Mutations at the interface between a nanobody and a peptidase M50B-like protein

The nanobody covered a mostly helical surface of its target, a peptidase M50B-like protein from Pseudonocardiaceae, where hydrophobic side chains lay among charged and polar ones and loops contributed tyrosines. All structures and outcomes below came from computation, and none from an assay.

Target sequence: MATDPEIAFNRLITAHHEAGHAIAHLVAGGRVQSVKIISTYHGVMTPREHEPAPDNVLGWLVMILAGHEAAARYVAKNGYGLGTARRLTRDGAASDLAGFRRFARGTGISEAHARREAARLVSRHWGRVHRAALRLDKAGRLSGSQL

Starting nanobody sequence: QVQLVESGGGLVQAGGSLRLSCAVSGRTSDLGLVGWFRQAPGKEREFVAGIGWFFGFTYVADSAKGRFTISRDNAKNSVYLQMDSLKPEDTALYYCAALRSLNIEYLTRGDGRLYWGQGTQVTVSS

In silico complex, binder last:
């Protein structure tokens, strides 16, 4: 286990990122295969679905952005303003943003709209996101049934 | 948009101490990490120590553990490297660097995401 407070803090940022994906996906009616911490700065949430449901593309796009929003909210609760927290956690969201662009193409759903919805979802479900992140940090991985 | 000015270098005998200062100015409100690097002649630049700009978390490279301490003074927007028990192998140009991320791996790699100061020379005589 890491004993360095900085490593522990960044691992929790990563855990909240992945928990944000996972909880948003469940709220949208999806199913989670697993959530894992790969390293201090890398994690993965694996949905069981490989593409959005045709009648809920917004839910999929919100799930993609919820990881970053959850990470930013955790950082903000530890002393930064939310805007600054979003900027400081941007590195961990680069692949998510690429995924967002791919799935948003042709849908008419803007990043700004989906991000507002992701922020609202994460805020509304913060207790669940935070508890899942703490479990993920402790266990290193969770199955969907453990969320 | 951020400037870094190092000071405090000089000539010191082996076993001595120096305190380096890094004055940070410009847009500092969204800095994540600040660190020190060094480069000896003919060698690659290497990470020495880092500190959270807002959070006081520290990280010190193995070569400097127990001898070097990084700290900050928020009132002066400054970061310090206290170097004790100096050895001739610590002779190098020491650079301050800043990062707009909390990812320590980007800091320790010393890549193009960093804002750099001009450096201050430390020379340790035997």
């Amino acid at each position: 286990m890491a004993t360095d407070p900085e490593i522990a803090f960044n691992r929790l940022i990563t855990a909240h990122h992945e928990a944000g994906h996972a909880i948003a996906h469940l709220v949208a009616g999806g199913r989670v295969q697993s959530v894992k911490i790969i390293s201090t700065y890398h994690g993965v949430m694996t949905p069981r679905e490989h593409e959005p449901a045709p009648d809920n593309v917004l839910g999929w796009l919100v799930m993609i952005l919820a990881g970053h929003e959850a990470a930013a909210r955790y950082v903000a609760k530890n002393g930064y303003g939310l805007g600054t927290a979003r900027r400081l956690t941007r590195d961990g969201a680069a692949s998510d943003l690429a995924g967002f662009r791919r799935f948003a193409r042709g849908t008419g759903i803007s990043e700004a709209h989906a991000r507002r919805e992701a922020a609202r979802l994460v805020s509304r479900h913060w207790g669940r996101v935070h508890r899942a992140a703490l479990r993920l940090d402790k266990a290193g991985r969770l199955s969907g049934s453990q969320l | 948009q951020v400037q870094l000015v190092e000071s405090g270098g000089g000539l010191v005998q082996a076993g001595g101490s120096l305190r380096l200062s890094c004055a940070v100015s410009g847009r500092t409100s969204d800095l994540g990490l600040v660190g020190w690097f060094r480069q000896a002649p003919g060698k690659e630049r290497e990470f020495v120590a880092g500190i959270g700009w807002f959070f006081g978390f520290t990280y010190v490279a193995d070569s400097a553990k127990g001898r070097f301490t990084i700290s900050r003074d928020n009132a002066k927007n400054s970061v310090y490297l206290q170097m004790d028990s100096l050895k001739p192998e610590d002779t190098a140009l020491y650079y301050c660097a800043a990062l707009r991320s909390l990812n320590i791996e980007y800091l320790t790699r010393g890549d193009g995401r960093l804002y750099w100061g001009q450096g201050t020379q430390v020379t340790v005589s035997s």

Residues are numbered sequentially along each chain, not by an antibody scheme. Each variant was made from and compared with the baseline, the best design up to that point.

The first variant had valine in place of Asn103, a CDR3 residue resting against target Tyr41. Predicted affinity decreased, and the complex could not be modelled reliably. Valine branches close to the backbone, which may have disturbed the loop.

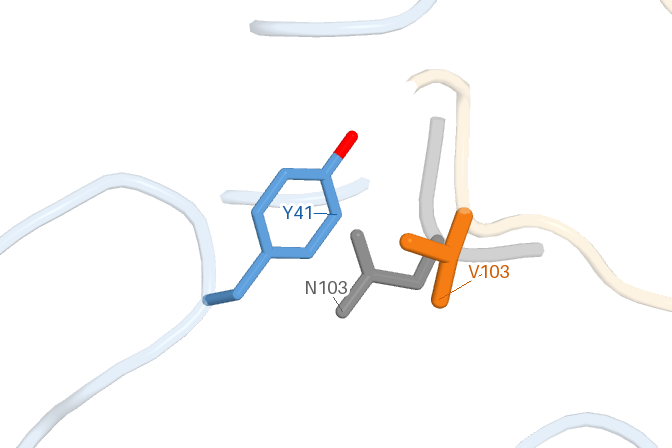
Valine (orange) in place of binder Asn103 (gray), with target Tyr41 in blue. Here and below, any dashes link polar atoms that lie close in one sampled model; some don't hold up in repeat predictions, and the text doesn't count them.

Tyrosine was tried in place of Glu105, which also lay against target Tyr41. This variant was a poorer predicted binder, with no dependable placement on the target. The bulky ring may have been hard to accommodate.

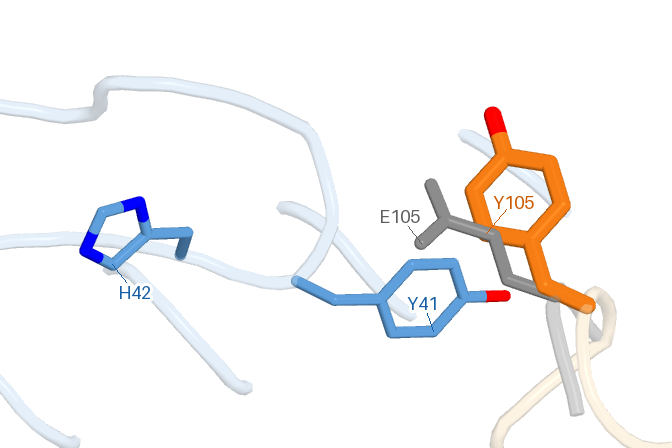
Tyrosine in place of Glu105, with target Tyr41 and His42.

Asparagine in place of Ser101 altered a CDR3 residue that hydrogen-bonded to target Asp91. Predicted affinity decreased, and the binding mode became uncertain. A longer amide probably could not reproduce the geometry of the small hydroxyl.

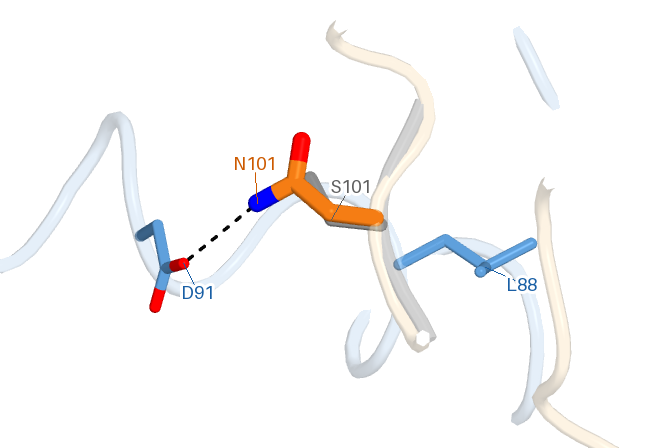
Asparagine in place of Ser101, with target Leu88 and Asp91.

In CDR1, tyrosine went in place of Asp30, which touched target Thr84 and formed a salt bridge with target Arg87. The result was a poorer predicted binder that lacked a well-defined position. Loss of the charge pair was a plausible cause.

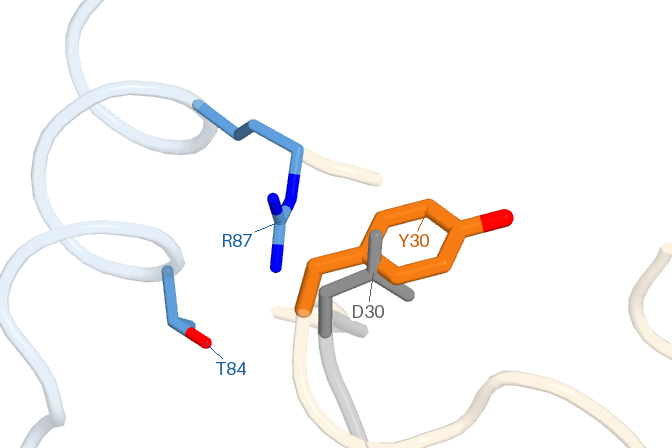
Tyrosine in place of Asp30, with target Thr84 and Arg87.

Phenylalanine in place of Leu102 enlarged a CDR3 side chain nestled against target Val75 and Leu88. Predicted affinity decreased. No trustworthy complex emerged, but the hydrophobic site may have been too tight for a rigid ring.

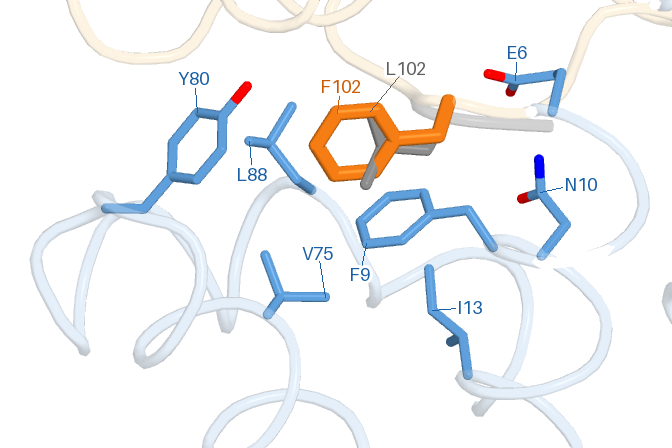
Phenylalanine in place of Leu102, with target residues including Phe9, Ile13, Val75, Tyr80 and Leu88.

In CDR2, tyrosine was put in place of Phe57, which contacted target Pro5, Glu6 and Phe9. Predicted affinity was about the same, and the mutation was not kept. Tyrosine met the same residues, suggesting that its hydroxyl added little.

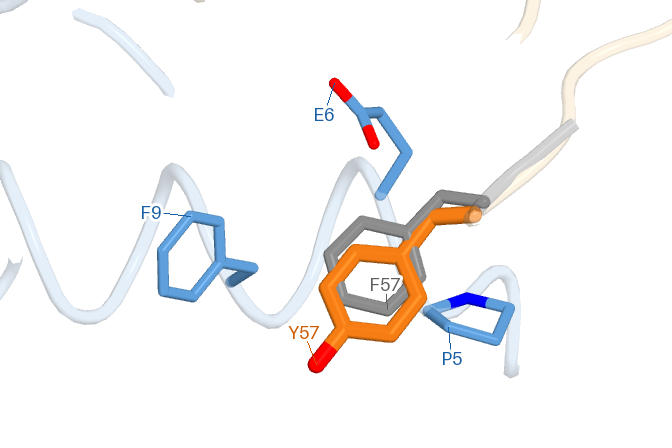
Tyrosine in place of Phe57, with target Pro5, Glu6 and Phe9.

Threonine in place of Asn103 again changed a neighbour of target Tyr41. The variant was a poorer predicted binder and could not be positioned with confidence. Threonine is polar but branched like valine, so polarity alone seemed insufficient here.

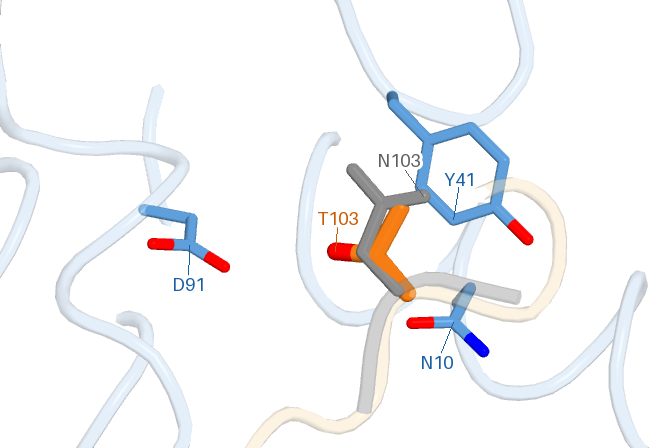
Threonine in place of Asn103, with target Asn10, Tyr41 and Asp91.

Tyrosine in place of Phe55 added a hydroxyl to a CDR2 ring lying against target Phe9, Asn78 and Tyr80. Predicted affinity decreased, leaving the new contacts uncertain. The hydroxyl may have been awkward to bury among the target's aromatic rings.

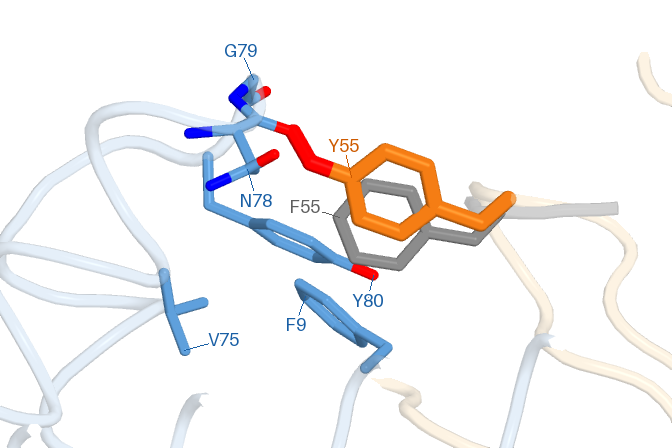
Tyrosine in place of Phe55, with target Phe9, Val75, Asn78, Gly79 and Tyr80.

The next variant carried aspartate in place of Thr58, a CDR2 residue that only grazed target Glu6. Predicted affinity hardly moved, and the baseline stood. Aspartate merely brushed target Asp4 and Glu6, perhaps too lightly for charge repulsion to matter.

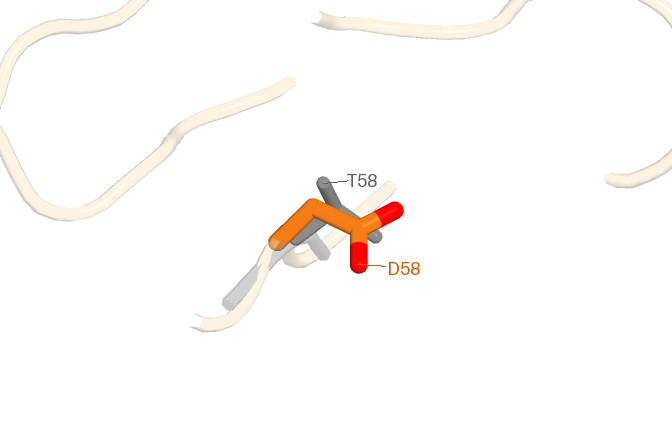
Aspartate in place of binder Thr58, with no target residue near enough to be drawn.

Isoleucine in place of Phe55 removed the ring that met target Phe9, Asn78 and Tyr80. This gave a comparable predicted binder and was not carried forward. Isoleucine still reached target Phe9 and Tyr80, suggesting that nonpolar bulk mattered more than aromaticity.

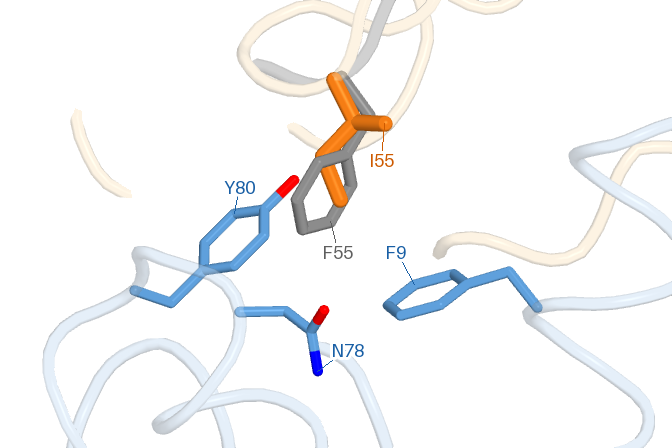
Isoleucine in place of Phe55, with target Phe9, Asn78 and Tyr80.

Aspartate in place of Asn103 put a negative charge on the residue adjoining target Tyr41. Predicted affinity decreased, and no reliable arrangement was found. Aspartate has nearly the shape of asparagine, so this result, alongside valine and threonine, pointed to a preference for the neutral amide itself.

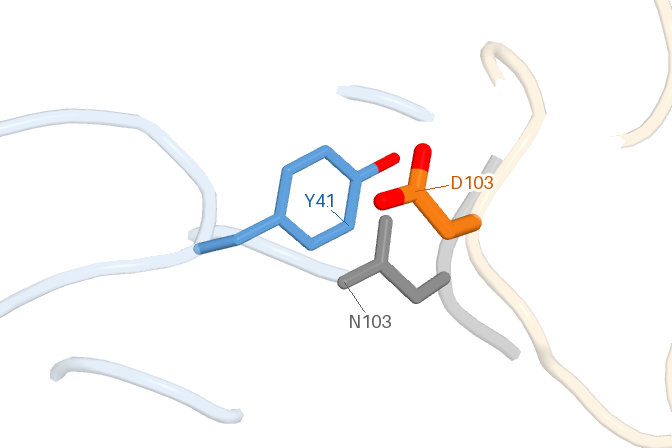
Aspartate in place of Asn103, with target Tyr41.

With the starting design still the baseline, arginine was introduced in place of Gly52, a CDR2 residue with no consistent target contact. Predicted affinity increased, and this variant became the baseline. Arg52 formed a salt bridge with target Glu6 and lay against target Phe9. Binder Phe55 and Phe57 both lost contact with Phe9, and Phe55 exchanged target Asn78 for Gly79. Arginine probably suited the site because its long side chain could cover an aromatic ring while pairing with a nearby carboxylate.

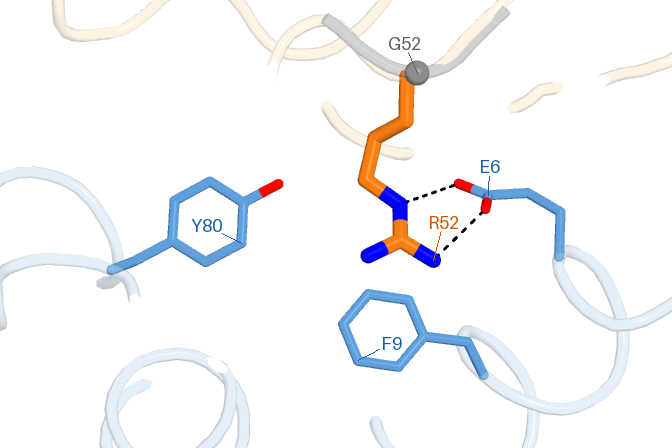
Arginine in place of Gly52, with target Glu6, Phe9 and Tyr80.

Asparagine then went in place of Phe57, which by now touched only target Pro5 and Glu6. The variant was a far better predicted binder and became the baseline, retaining Arg52. Asn57 sat against target Glu6 and hydrogen-bonded to it. Elsewhere, binder Tyr59 gained contact with target Asp4 and Ile7, and binder Leu102 with target Tyr80, while binder Ile104 lost its backbone hydrogen bond with target Tyr41. With Arg52 covering target Phe9, a small polar residue may have matched Glu6 better than a ring did and let neighbouring residues settle closer.

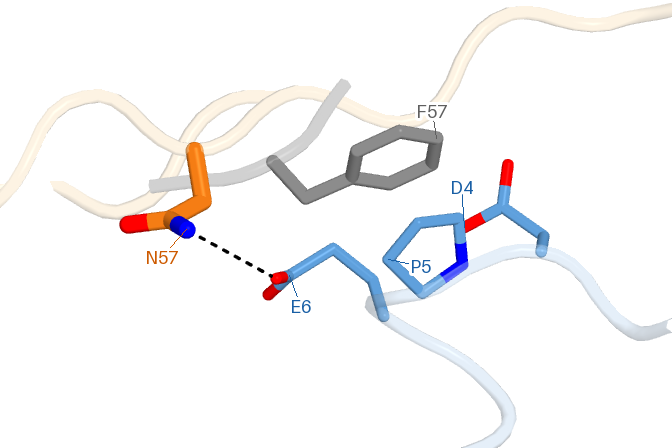
Asparagine in place of Phe57, with target Asp4, Pro5 and Glu6.

In CDR3, proline was tried in place of Ile104, which contacted target Glu6, Ile7 and Asn10 and made a backbone hydrogen bond to Asn10. Predicted affinity decreased sharply, with no credible complex, and isoleucine stayed. Proline lacks a backbone NH and restricts the chain, so it may have broken that bond or distorted the loop.

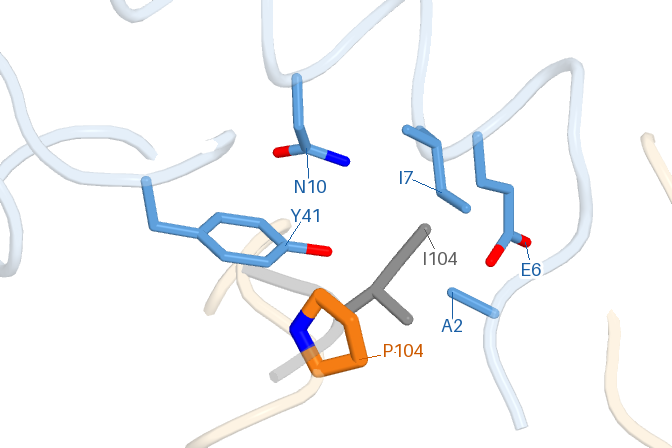
Proline in place of Ile104, with target Ala2, Glu6, Ile7, Asn10 and Tyr41.

Tyrosine in place of Phe55 recurred on this baseline, where the ring rested on target Gly79 and Tyr80. It gave a far poorer predicted binder and was dropped. Tyr55 kept those contacts and added a hydrogen bond to the Gly79 backbone. However, binder Tyr59 parted from target Ile7, binder Leu102 parted from target Tyr80, and binder Ile104 lost its hydrogen bond to target Asn10. Binder Arg27 also came near the similarly charged target Arg87. Accommodating the hydroxyl apparently shifted the interface, costing more than the new bond returned.

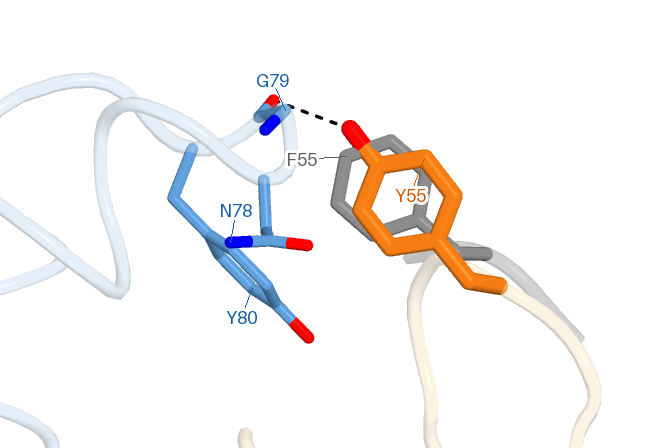
Tyrosine in place of Phe55, with target Asn78, Gly79 and Tyr80.

Leucine in place of Ile104 moved the branch point of the side chain that met target Glu6, Ile7 and Asn10. Predicted affinity increased, and the mutation was kept. Leu104 preserved the backbone hydrogen bond to target Asn10 and fitted against target Glu6, Ile7 and Tyr41, while binder Asn103 lost contact with Tyr41. Branching farther from the backbone may have let leucine span this surface more comfortably.

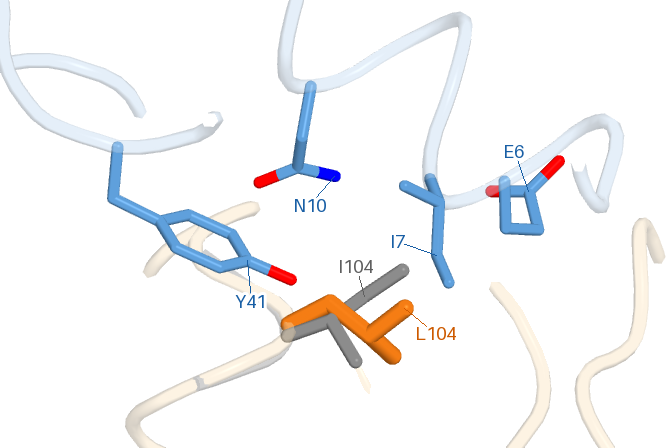
Leucine in place of Ile104, with target Glu6, Ile7, Asn10 and Tyr41.

The best design overall combined arginine in place of Gly52, asparagine in place of Phe57 and leucine in place of Ile104. It was a far better predicted binder than the starting nanobody, and its interface was modelled with confidence.

Final nanobody sequence: QVQLVESGGGLVQAGGSLRLSCAVSGRTSDLGLVGWFRQAPGKEREFVAGIRWFFGNTYVADSAKGRFTISRDNAKNSVYLQMDSLKPEDTALYYCAALRSLNLEYLTRGDGRLYWGQGTQVTVSS

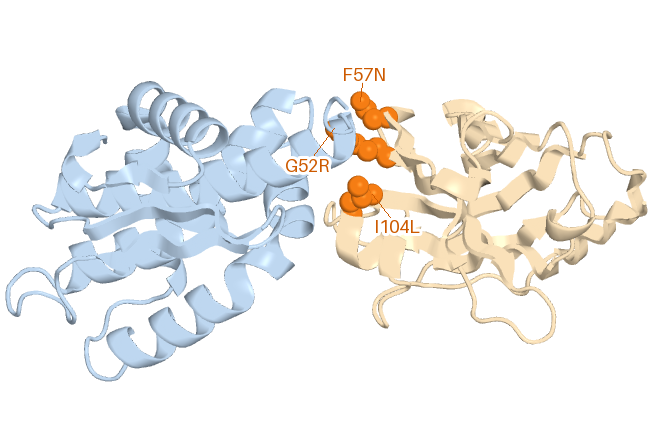
The final complex, with the target pale blue, the binder pale orange and the mutated side chains as orange spheres.

On this target, the predictions favored a CDR2 that complemented target Glu6. Arginine at binder position 52 supplied a salt bridge while covering target Phe9. Alongside it, small polar Asn57 was preferred to phenylalanine, although the final model showed its contact with Glu6 without the hydrogen bond. Binder Tyr59 covered target Asp4, Glu6 and Ile7, and nonpolar side chains at positions 54 and 55 met target Tyr80.

In CDR3, the predictions favored a small hydroxyl at 101 for target Asp91, leucine at 102 for the hydrophobic site formed by target Phe9, Ile13, Val75, Tyr80 and Leu88, and leucine at 104 with its backbone free to bond to target Asn10. They also favored keeping binder Asp30 opposite target Arg87, along with binder Asn103 and Glu105, though these were varied only in the starting design. They disfavored aromatic replacements at 30, 102 and 105, tyrosine at 55, asparagine at 101, valine, threonine or aspartate at 103, and proline at 104.